The target is an iron-sulfur cluster biosynthesis family protein from Enterococcus: MRILLDEAAKAKLLSYLGSDKVLLLTFEDGVGPYSQHAMIHMQTQFSINIISSKMEKNDYNEKIPSEIGDFWIKGYSKEELQEELRIKFNPRLSTFSLSGEGGMIDDNLGLIDFTKN

The starting binder was a nanobody (VHH): EVQLVESGGGLVQAGGSLRLSCAASGFLSGILARTWYRQAPGKEREWVAAILGSGSTFYADSVKGRFTISRDNSKNTVYLQMNSLKPEDTAVYYCNVIKLRGSTGVEQYWGQGTQVTVSS

The predicted pose of the binder on its target:
């Protein structure tokens, strides 16, 4: 599996990254400390999360390489993903999207930075 | 490691222009982005502009149309051309490099900062 990023998505995510930061791709199923929504099983939803390297990620046991480093995932969520993933950012709408070789997965992919109070 | 040195800051009247430079040295492979940030007294550090490895440029809404980021790869230098300066642009300006650390994450490096003061 790999994640490709358009240039706008790279610029946006890099503005949140640093030496002590970790990227997550979170399946929004209510499991783990970073899922903001519980039990939304009729619609596939993900979020991009920024956490500190010191923060818990016990549920995030698999990773997907990208041009800006690894995205950590809950391993079972790969059933909702595909082999070649694309993340795009629309600056006008301030929204990300996630797609794969089979089409759109989530057209309203959120970004949540858990390192900020 | 990467070392960054900013220059070109100073005192300028509103409506004026300044050009900041950020020279990079050290181990420069794997750079993902070169970025300008600024921090005014009592405020959080604010992202201003970035240039990616591809040459693509991105700007904060507050500076679009007034500021231009550019680079000279032969000198490992990034510039910020600041036109139509306003008193609210007064800040310490920092350049930043973000680069891959192996395959897993990123590292970032900061310059010392250069003061820009815009008087009314």
């Amino acid at each position: 599996m790999r994640i490709l990023l358009d240039e706008a998505a790279k610029a946006k995510l890099l503005s949140y990254l640093g030496s002590d930061k970790v990227l997550l791709l979170t399946f929004e199923d209510g499991v783990g400390p970073y899922s903001q929504h519980a039990m939304i099983h009729m619609q596939t939803q993900f979020s991009i999360n920024i956490i500190s390297s010191k923060m818990e990620k016990n549920d995030y046991n698999e990773k997907i390489p990208s041009e800006i480093g690894d995205f950590w995932i809950k391993g079972y969520s790969k059933e909702e993903l595909q082999e070649e993933l694309r993340i795009k950012f629309n600056p006008r709408l301030s929204t990300f999207s996630l797609s794969g070789e089979g089409g759109m997965i989530d057209d309203n992919l959120g970004l949540i930075d858990f390192t900020k109070n | 490691e990467v070392q960054l040195v900013e220059s070109g800051g100073g005192l300028v009247q509103a409506g004026g222009s300044l050009r900041l430079s950020c020279a990079a040295s050290g181990f420069l492979s794997g750079i993902l982005a070169r970025t300008w940030y600024r921090q005014a007294p009592g405020k959080e550090r604010e992202w201003v502009a970035a240039i990616l490895g591809s040459g693509s440029t991105f700007y904060a809404d507050s500076v679009k149309g007034r500021f231009t980021i550019s680079r000279d790869n032969s000198k490992n230098t990034v510039y910020l051309q600041m036109n139509s300066l306003k008193p609210e642009d007064t800040a310490v300006y920092y350049c930043n490099v973000i680069k891959l650390r192996g395959s897993t994450g990123v590292e970032q490096y900061w310059g010392q900062g250069t003061q820009v003061t815009v008087s009314s």

Residues are numbered sequentially along each chain, not by an antibody scheme. Binding was never measured; all structures and effects described here were computed.

The target site comprised a helix spanning Glu7 to Ser15, the following Leu17–Ser19 loop, and a neighbouring stretch from Lys63 to Asp70. The binder's CDR2 met the helix at Glu7, Ala8 and Ala11, while CDR1 lay against Leu14 and Ile68. CDR3 covered Leu14, Leu17 and Gly18 and paired with the backbone of Asp70.

## Mutant 1: A33D, L52G, T104L

In the starting binder, Ala33 grazed target Leu14, Leu52 rested on target Glu7 and Ala11, and Thr104 shared a backbone hydrogen bond with target Asp70. The mutations brought a large predicted loss and were dropped. No reliable pose emerged, but removing a hydrophobic contact and placing a charge beside Leu14 could both have contributed.

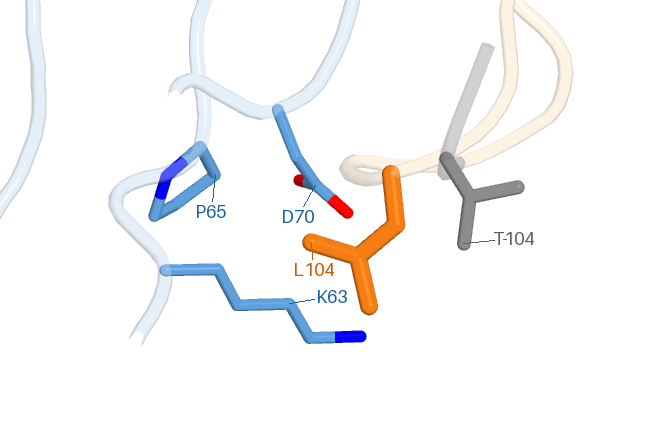
T104L near target Lys63, Pro65 and Asp70, with the old side chain gray, the new one orange and target residues blue. Here and below, any dashes link polar atoms that lie close in one sampled model; the description keeps to bonds found in a majority of the models.

## Mutant 2: I98K, T104E, G105R

Binder Ile98 lay against target Leu14 and Leu17, Thr104 paired with target Asp70, and Gly105 brushed target Gly69. Predicted binding was improved, and this became the best design so far.

Lys98 hydrogen-bonded to the backbones of Leu14 and Leu17, where carbonyls at the helix end plausibly suit an ammonium group. Glu104 kept the backbone bond and added a salt bridge to target Lys63, despite sitting near the like charge of Asp70. Arg105 made only glancing contacts, so the first two mutations seem the likelier contributors.

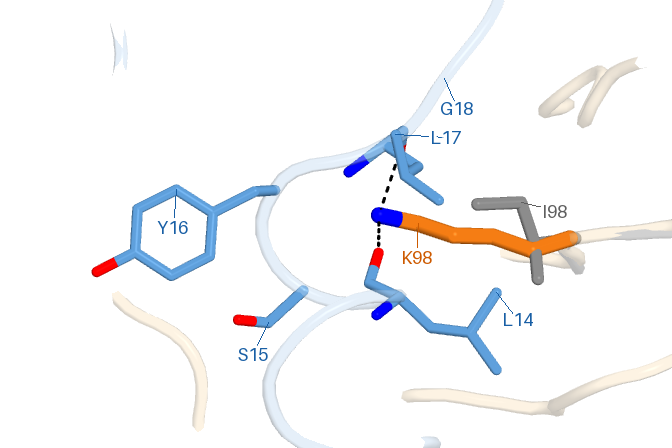
I98K beside target Leu14 through Gly18.

## Mutant 3: S54L, K98N, L100G

Binder Ser54 hydrogen-bonded to target Glu7, Lys98 held the helix end, and Leu100 leaned on target Ile68. Replacing them was expected to reduce affinity greatly, and the mutant was discarded. Its placement was uncertain, though leucine lacks serine's hydroxyl, asparagine lacks lysine's reach, and glycine has no side chain to cover Ile68.

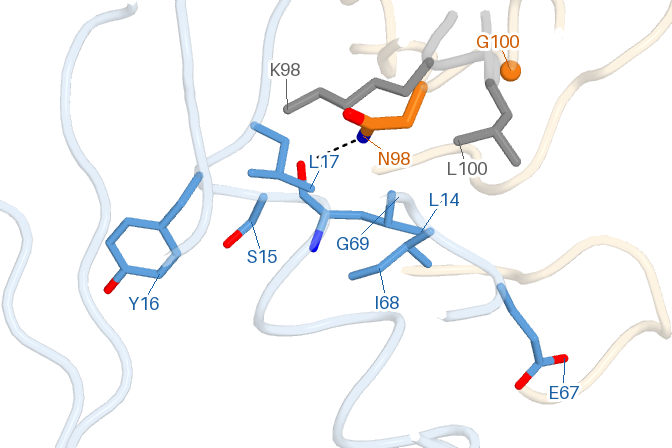
K98N and L100G with target Leu14, Leu17 and Ile68.

## Mutant 4: E104N, V106T, Q108L

In CDR3, Glu104 engaged target Lys63 and Asp70, Val106 touched target Leu14 and Leu17, and Gln108 met target Gly18 and Ser19. This set was predicted to destabilize the complex severely and was not kept.

The loop appeared to slip: binder Ser103 took over the backbone bond to Asp70, and Thr106 the one to Ser19. Asn104 and Leu108 retained only packing contacts. The salt bridge and Lys98's hydrogen bonds disappeared, which probably outweighed the new interactions.

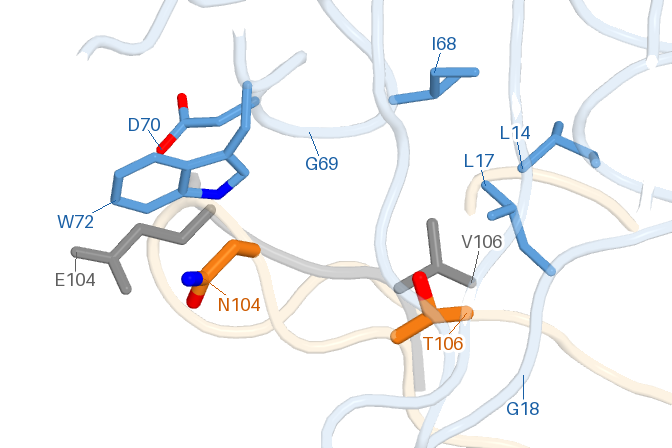
V106T and E104N near target Leu17, Gly18 and Asp70.

## Mutant 5: G30N, R34M, S103G

Binder Gly30 and Arg34 had no consistent contact with the target, and Ser103 only skimmed its Gly69 and Asp70. The result was a predicted gain, and all three mutations were carried forward. The new residues were no more engaged than the old, and binder Lys98 lost its packing against target Leu14, so the contacts do not explain the gain.

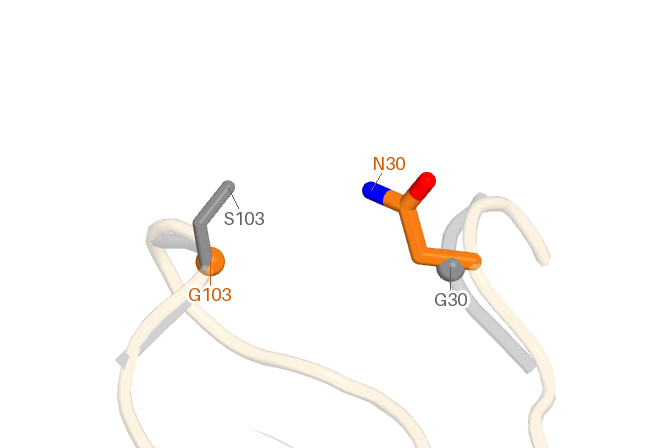
S103G and G30N, with no target residue near enough to draw.

## Mutant 6: L52I, K98I, R105Q

Binder Leu52 covered target Glu7 and Ala11, Lys98 bonded to the helix end, and Arg105 grazed target Asp20 and Gly69. Predicted binding was sharply reduced, so the best design so far stood. There was no dependable pose. Isoleucine cannot make lysine's side-chain bonds, but the starting design had docked with Ile98, suggesting that the altered branching at position 52 may also have mattered.

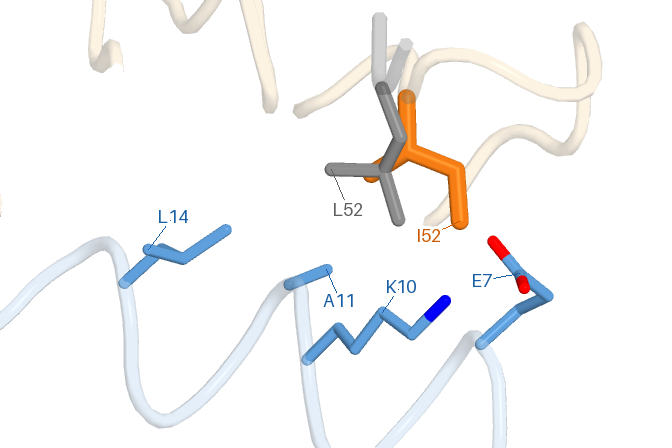
L52I against target Glu7, Lys10, Ala11 and Leu14.

## Mutant 7: S56Y, L100F, R105H

Binder Ser56 hydrogen-bonded to target Glu7, Leu100 touched target Ile68, and Arg105 was peripheral. The mutations were predicted to impair binding greatly and were left behind.

Tyr56 spread over the helix without bonding to Glu7, while binder Phe58 moved off target Glu7 and Ala8. Phe100 added contact with target Gly69, and His105 bonded to the target Ser19 backbone, but binder Lys98 lost its bond to target Leu14. The larger rings may have disturbed the polar contacts.

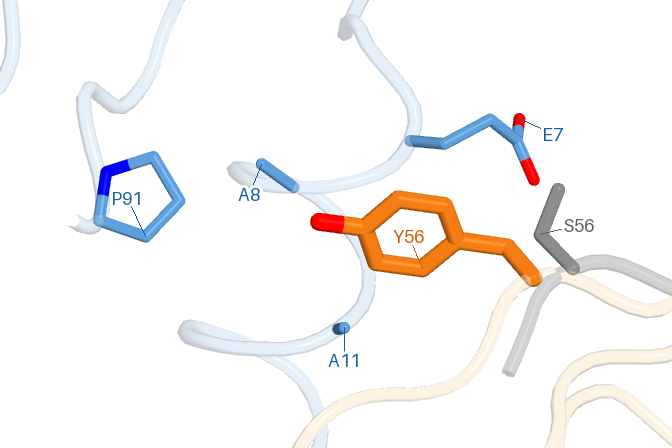
S56Y near target Glu7, Ala8 and Ala11.

## Mutant 8: S29D, F58H, Q108D

Binder Ser29 had no lasting target contact, and Phe58 lay over target Glu7, Ala8 and Ala11. Gln108 rested on target Gly18 and bonded through its own backbone to target Ser19. The combination was expected to enhance affinity and became the best design so far.

Asp108 kept those contacts and added hydrogen bonds to the backbone and side chain of Ser19, whose amide and hydroxyl probably suit a carboxylate. His58 retained Glu7 and Ala11, and Asp29 stayed free. In the framework, Tyr37 gained a bond to the target Ser15 backbone.

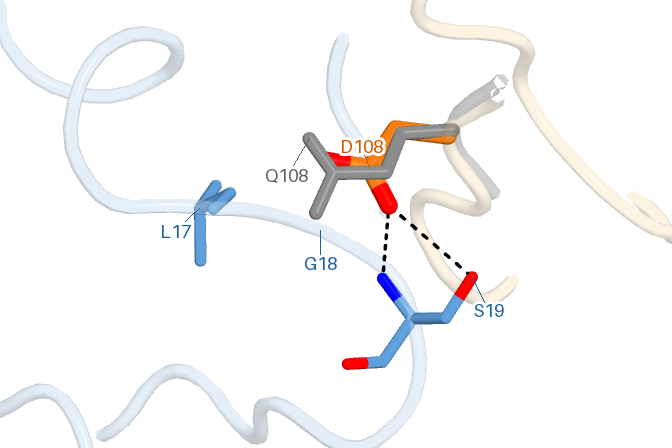
Q108D beside target Leu17, Gly18 and Ser19.

## Mutant 9: E104N, E107Q, D108Q

Three binder acids became amides: Glu104, which paired with target Lys63; Glu107, which brushed target Ser19; and Asp108, which hydrogen-bonded to that serine. A predicted loss followed, and the acids were retained. Asn104 and Gln108 preserved the bonds made by their backbones, and Gln107 stayed marginal. Losing the salt bridge and aspartate's bonds to Ser19 was the likely cost.

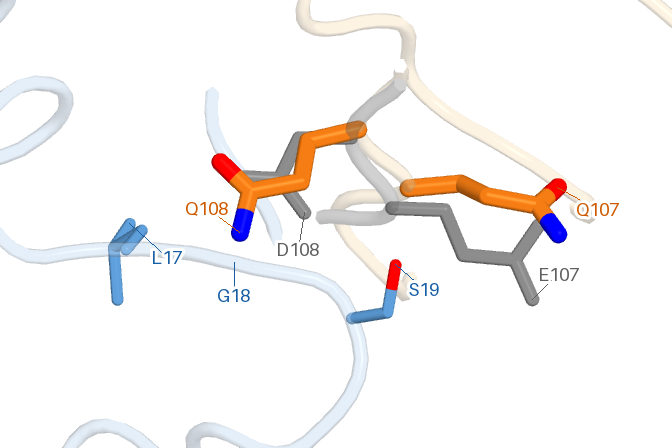
D108Q and E107Q by target Leu17, Gly18 and Ser19.

## Mutant 10: K98H, V106L, D108G

Binder Lys98 bonded to target Leu14 and Leu17, Val106 sat against that same Leu17, and Asp108 held target Ser19. Changing them together was predicted to destabilize the complex strongly, and none was adopted. The binder could not be placed with confidence, perhaps because two polar anchors around the helix end were removed at once.

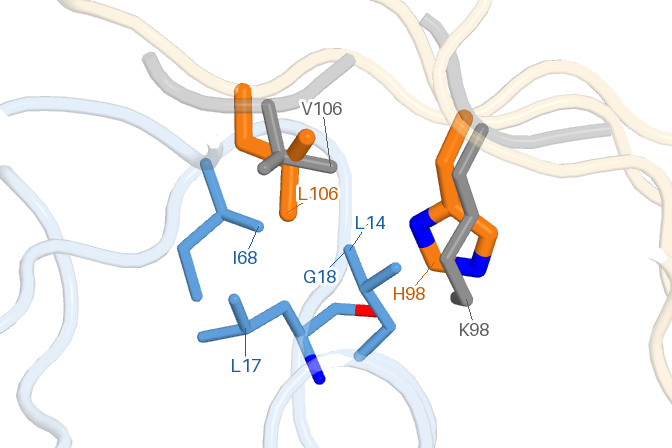
V106L and K98H with target Leu14, Leu17, Gly18 and Ile68.

## Mutant 11: L52F, L100I, G103F

Binder Leu52 nestled among target Glu7, Lys10 and Ala11, Leu100 met target Ile68, and Gly103 skimmed target Gly69 and Asp70. Predicted binding was much reduced, and the mutant was set aside.

Phe52 shifted from Glu7 toward target Leu14, Ile100 kept Ile68, and Phe103 reached target Ser66 and Glu67 and the Asp70 backbone. Framework Tyr37 and Trp47 both lost target Ser15, suggesting that the added bulk tilted the binder.

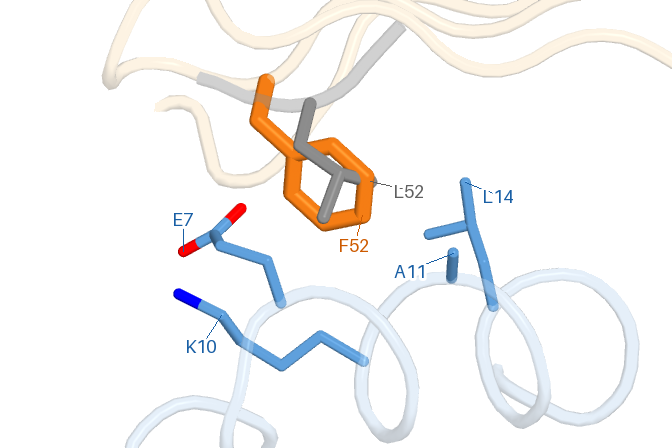
L52F among target Glu7, Lys10, Ala11 and Leu14.

## Mutant 12: G103N, E104N, V106S

Binder Gly103 lay at the interface edge, Glu104 bridged to target Lys63, and Val106 contacted target Leu17. The mutations were expected to reduce affinity and were not retained.

Asn104 gained a side-chain bond to target Asp70 but gave up the salt bridge, while Asn103 and Ser106 made only faint contact. Binder Lys98 lost its bonds to the helix end, as it had alongside V106T, so valine may help position it.

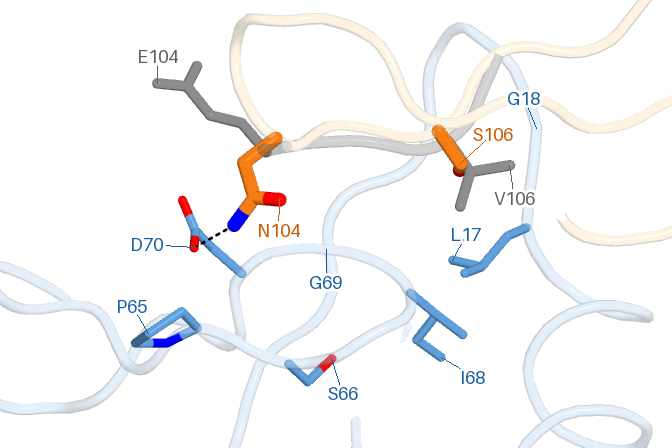
E104N and V106S near target Leu17, Gly69 and Asp70.

## Mutant 13: L52E, S54H, E107N

Binder Leu52 packed against the helix, Ser54 bonded to target Glu7, and Glu107 grazed target Ser19. The predicted loss was large, leaving the best design so far in place. No trustworthy pose was obtained, but Glu52 would put a negative charge near Glu7 just as a hydroxyl partner was removed.

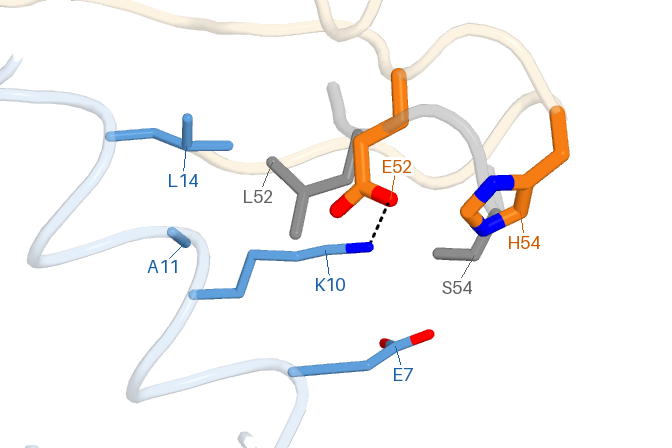
L52E and S54H beside target Glu7, Lys10, Ala11 and Leu14.

## Mutant 14: L32S, A33G, L52I

Binder Leu32 rested on target Leu14, which Ala33 also brushed, and Leu52 covered the adjoining helix surface. These mutations were predicted to impair binding severely and were dropped. The pose was unresolved. Trimming CDR1 probably uncovered Leu14, and isoleucine may again have fitted poorly at position 52.

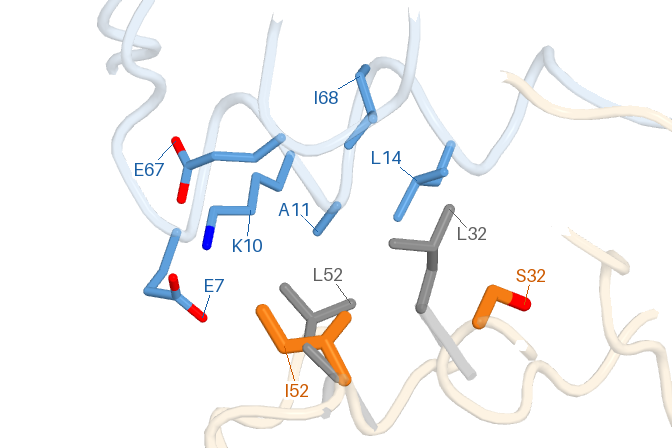
L52I and L32S, laid onto the earlier design's pose, near target Ala11, Leu14 and Ile68.

## Mutant 15: S56P, K98S, D108N

All three binder residues made hydrogen bonds to the target: Ser56 to Glu7, Lys98 to Leu14 and Leu17, and Asp108 to Ser19. Predicted binding was greatly reduced, and the mutant went no further. The binder adopted a different pose, with Ser98 bonded to the target Gly30 backbone, Asn108 just reaching that glycine, and Pro56 disengaged. The original bonds may have helped specify the site.

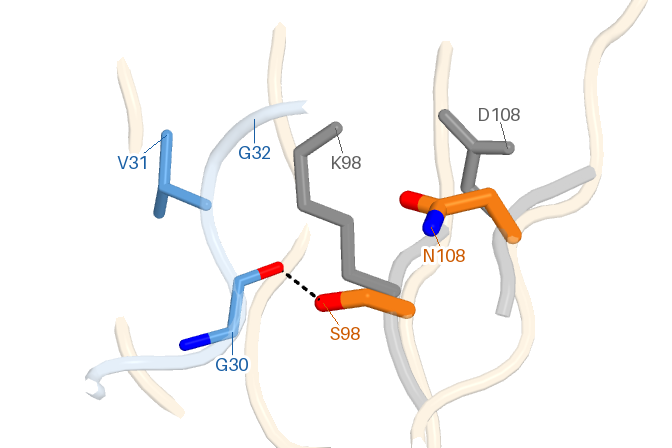
K98S and D108N near target Gly30, Val31 and Gly32, with the old binder laid onto the new pose.

## Mutant 16: L32M, L52W, H58Y

Binder Leu32 touched target Leu14, while Leu52 and His58 shared the surface around target Glu7 and Ala11. A large predicted loss ruled the set out.

Met32 moved to target Ile68, Trp52 reached target Lys10, Leu14 and Ile68, and Tyr58 hydrogen-bonded to Glu7 and Lys10. However, binder Ser54 released Glu7, and the framework lost target Ser15. As with Phe52, a large ring seems to have changed how the binder sat.

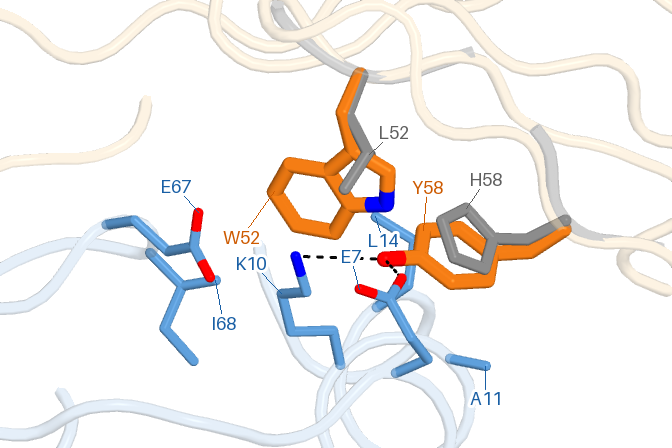
L52W and H58Y near target Glu7, Lys10 and Leu14, with the old binder laid onto the new pose.

## Mutant 17: S56P, E104S, D108L

Binder Ser56, Glu104 and Asp108 held target Glu7, Lys63 and Ser19, respectively. Their replacement was expected to reduce affinity steeply and was not adopted. No convincing pose was found, plausibly because polar contacts were stripped from all three parts of the site.

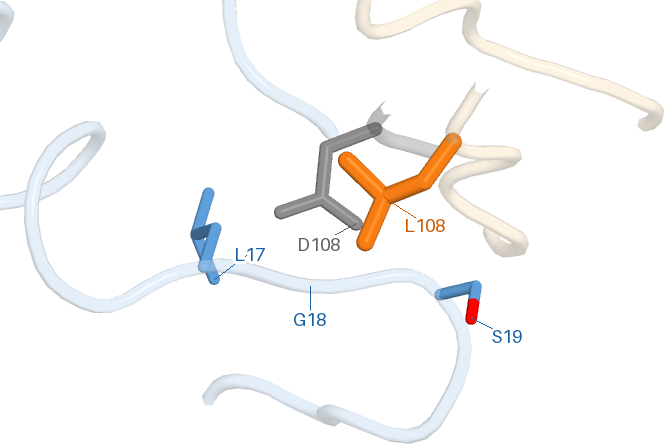
D108L next to target Leu17, Gly18 and Ser19.

## The final design and what the site favors

Mutant 8 was the best overall, with a large predicted gain over the start. It carried S29D, G30N, R34M, F58H, I98K, S103G, T104E, G105R and Q108D.

Its sequence was: EVQLVESGGGLVQAGGSLRLSCAASGFLDNILAMTWYRQAPGKEREWVAAILGSGSTHYADSVKGRFTISRDNSKNTVYLQMNSLKPEDTAVYYCNVKKLRGGERVEDYWGQGTQVTVSS

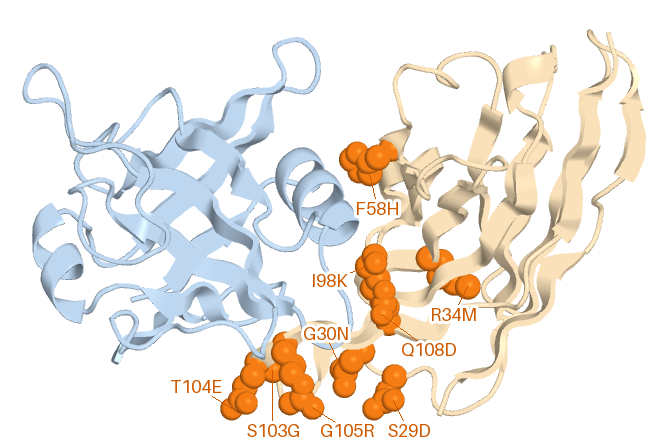
The final complex, with the target pale blue, the binder pale orange and side chains that differ from the start as orange spheres.

Because mutations always came in threes, preferences at individual positions are inferences. In CDR3, the predictions favor lysine at 98 for the target's Leu14 and Leu17 carbonyls, aspartate at 108 for its Ser19, and glutamate at 104 for its Lys63, with the backbone pairing to Asp70 preserved. Around these, they favor moderately sized hydrophobic side chains: binder Leu32, Leu100 and Val106 against target Leu14, Ile68 and Leu17, respectively.

Along the helix, the predictions favor leucine at binder position 52, small hydroxyl side chains at 54 and 56 for target Glu7, and framework Tyr37 and Trp47 seated against target Ser15. Every mutant that replaced Leu52 or Lys98 showed a large predicted loss. The models also argue against aromatic bulk at 52 or 56, polar residues at 106, and neutralizing 104 or 108, even where such changes offer new contacts.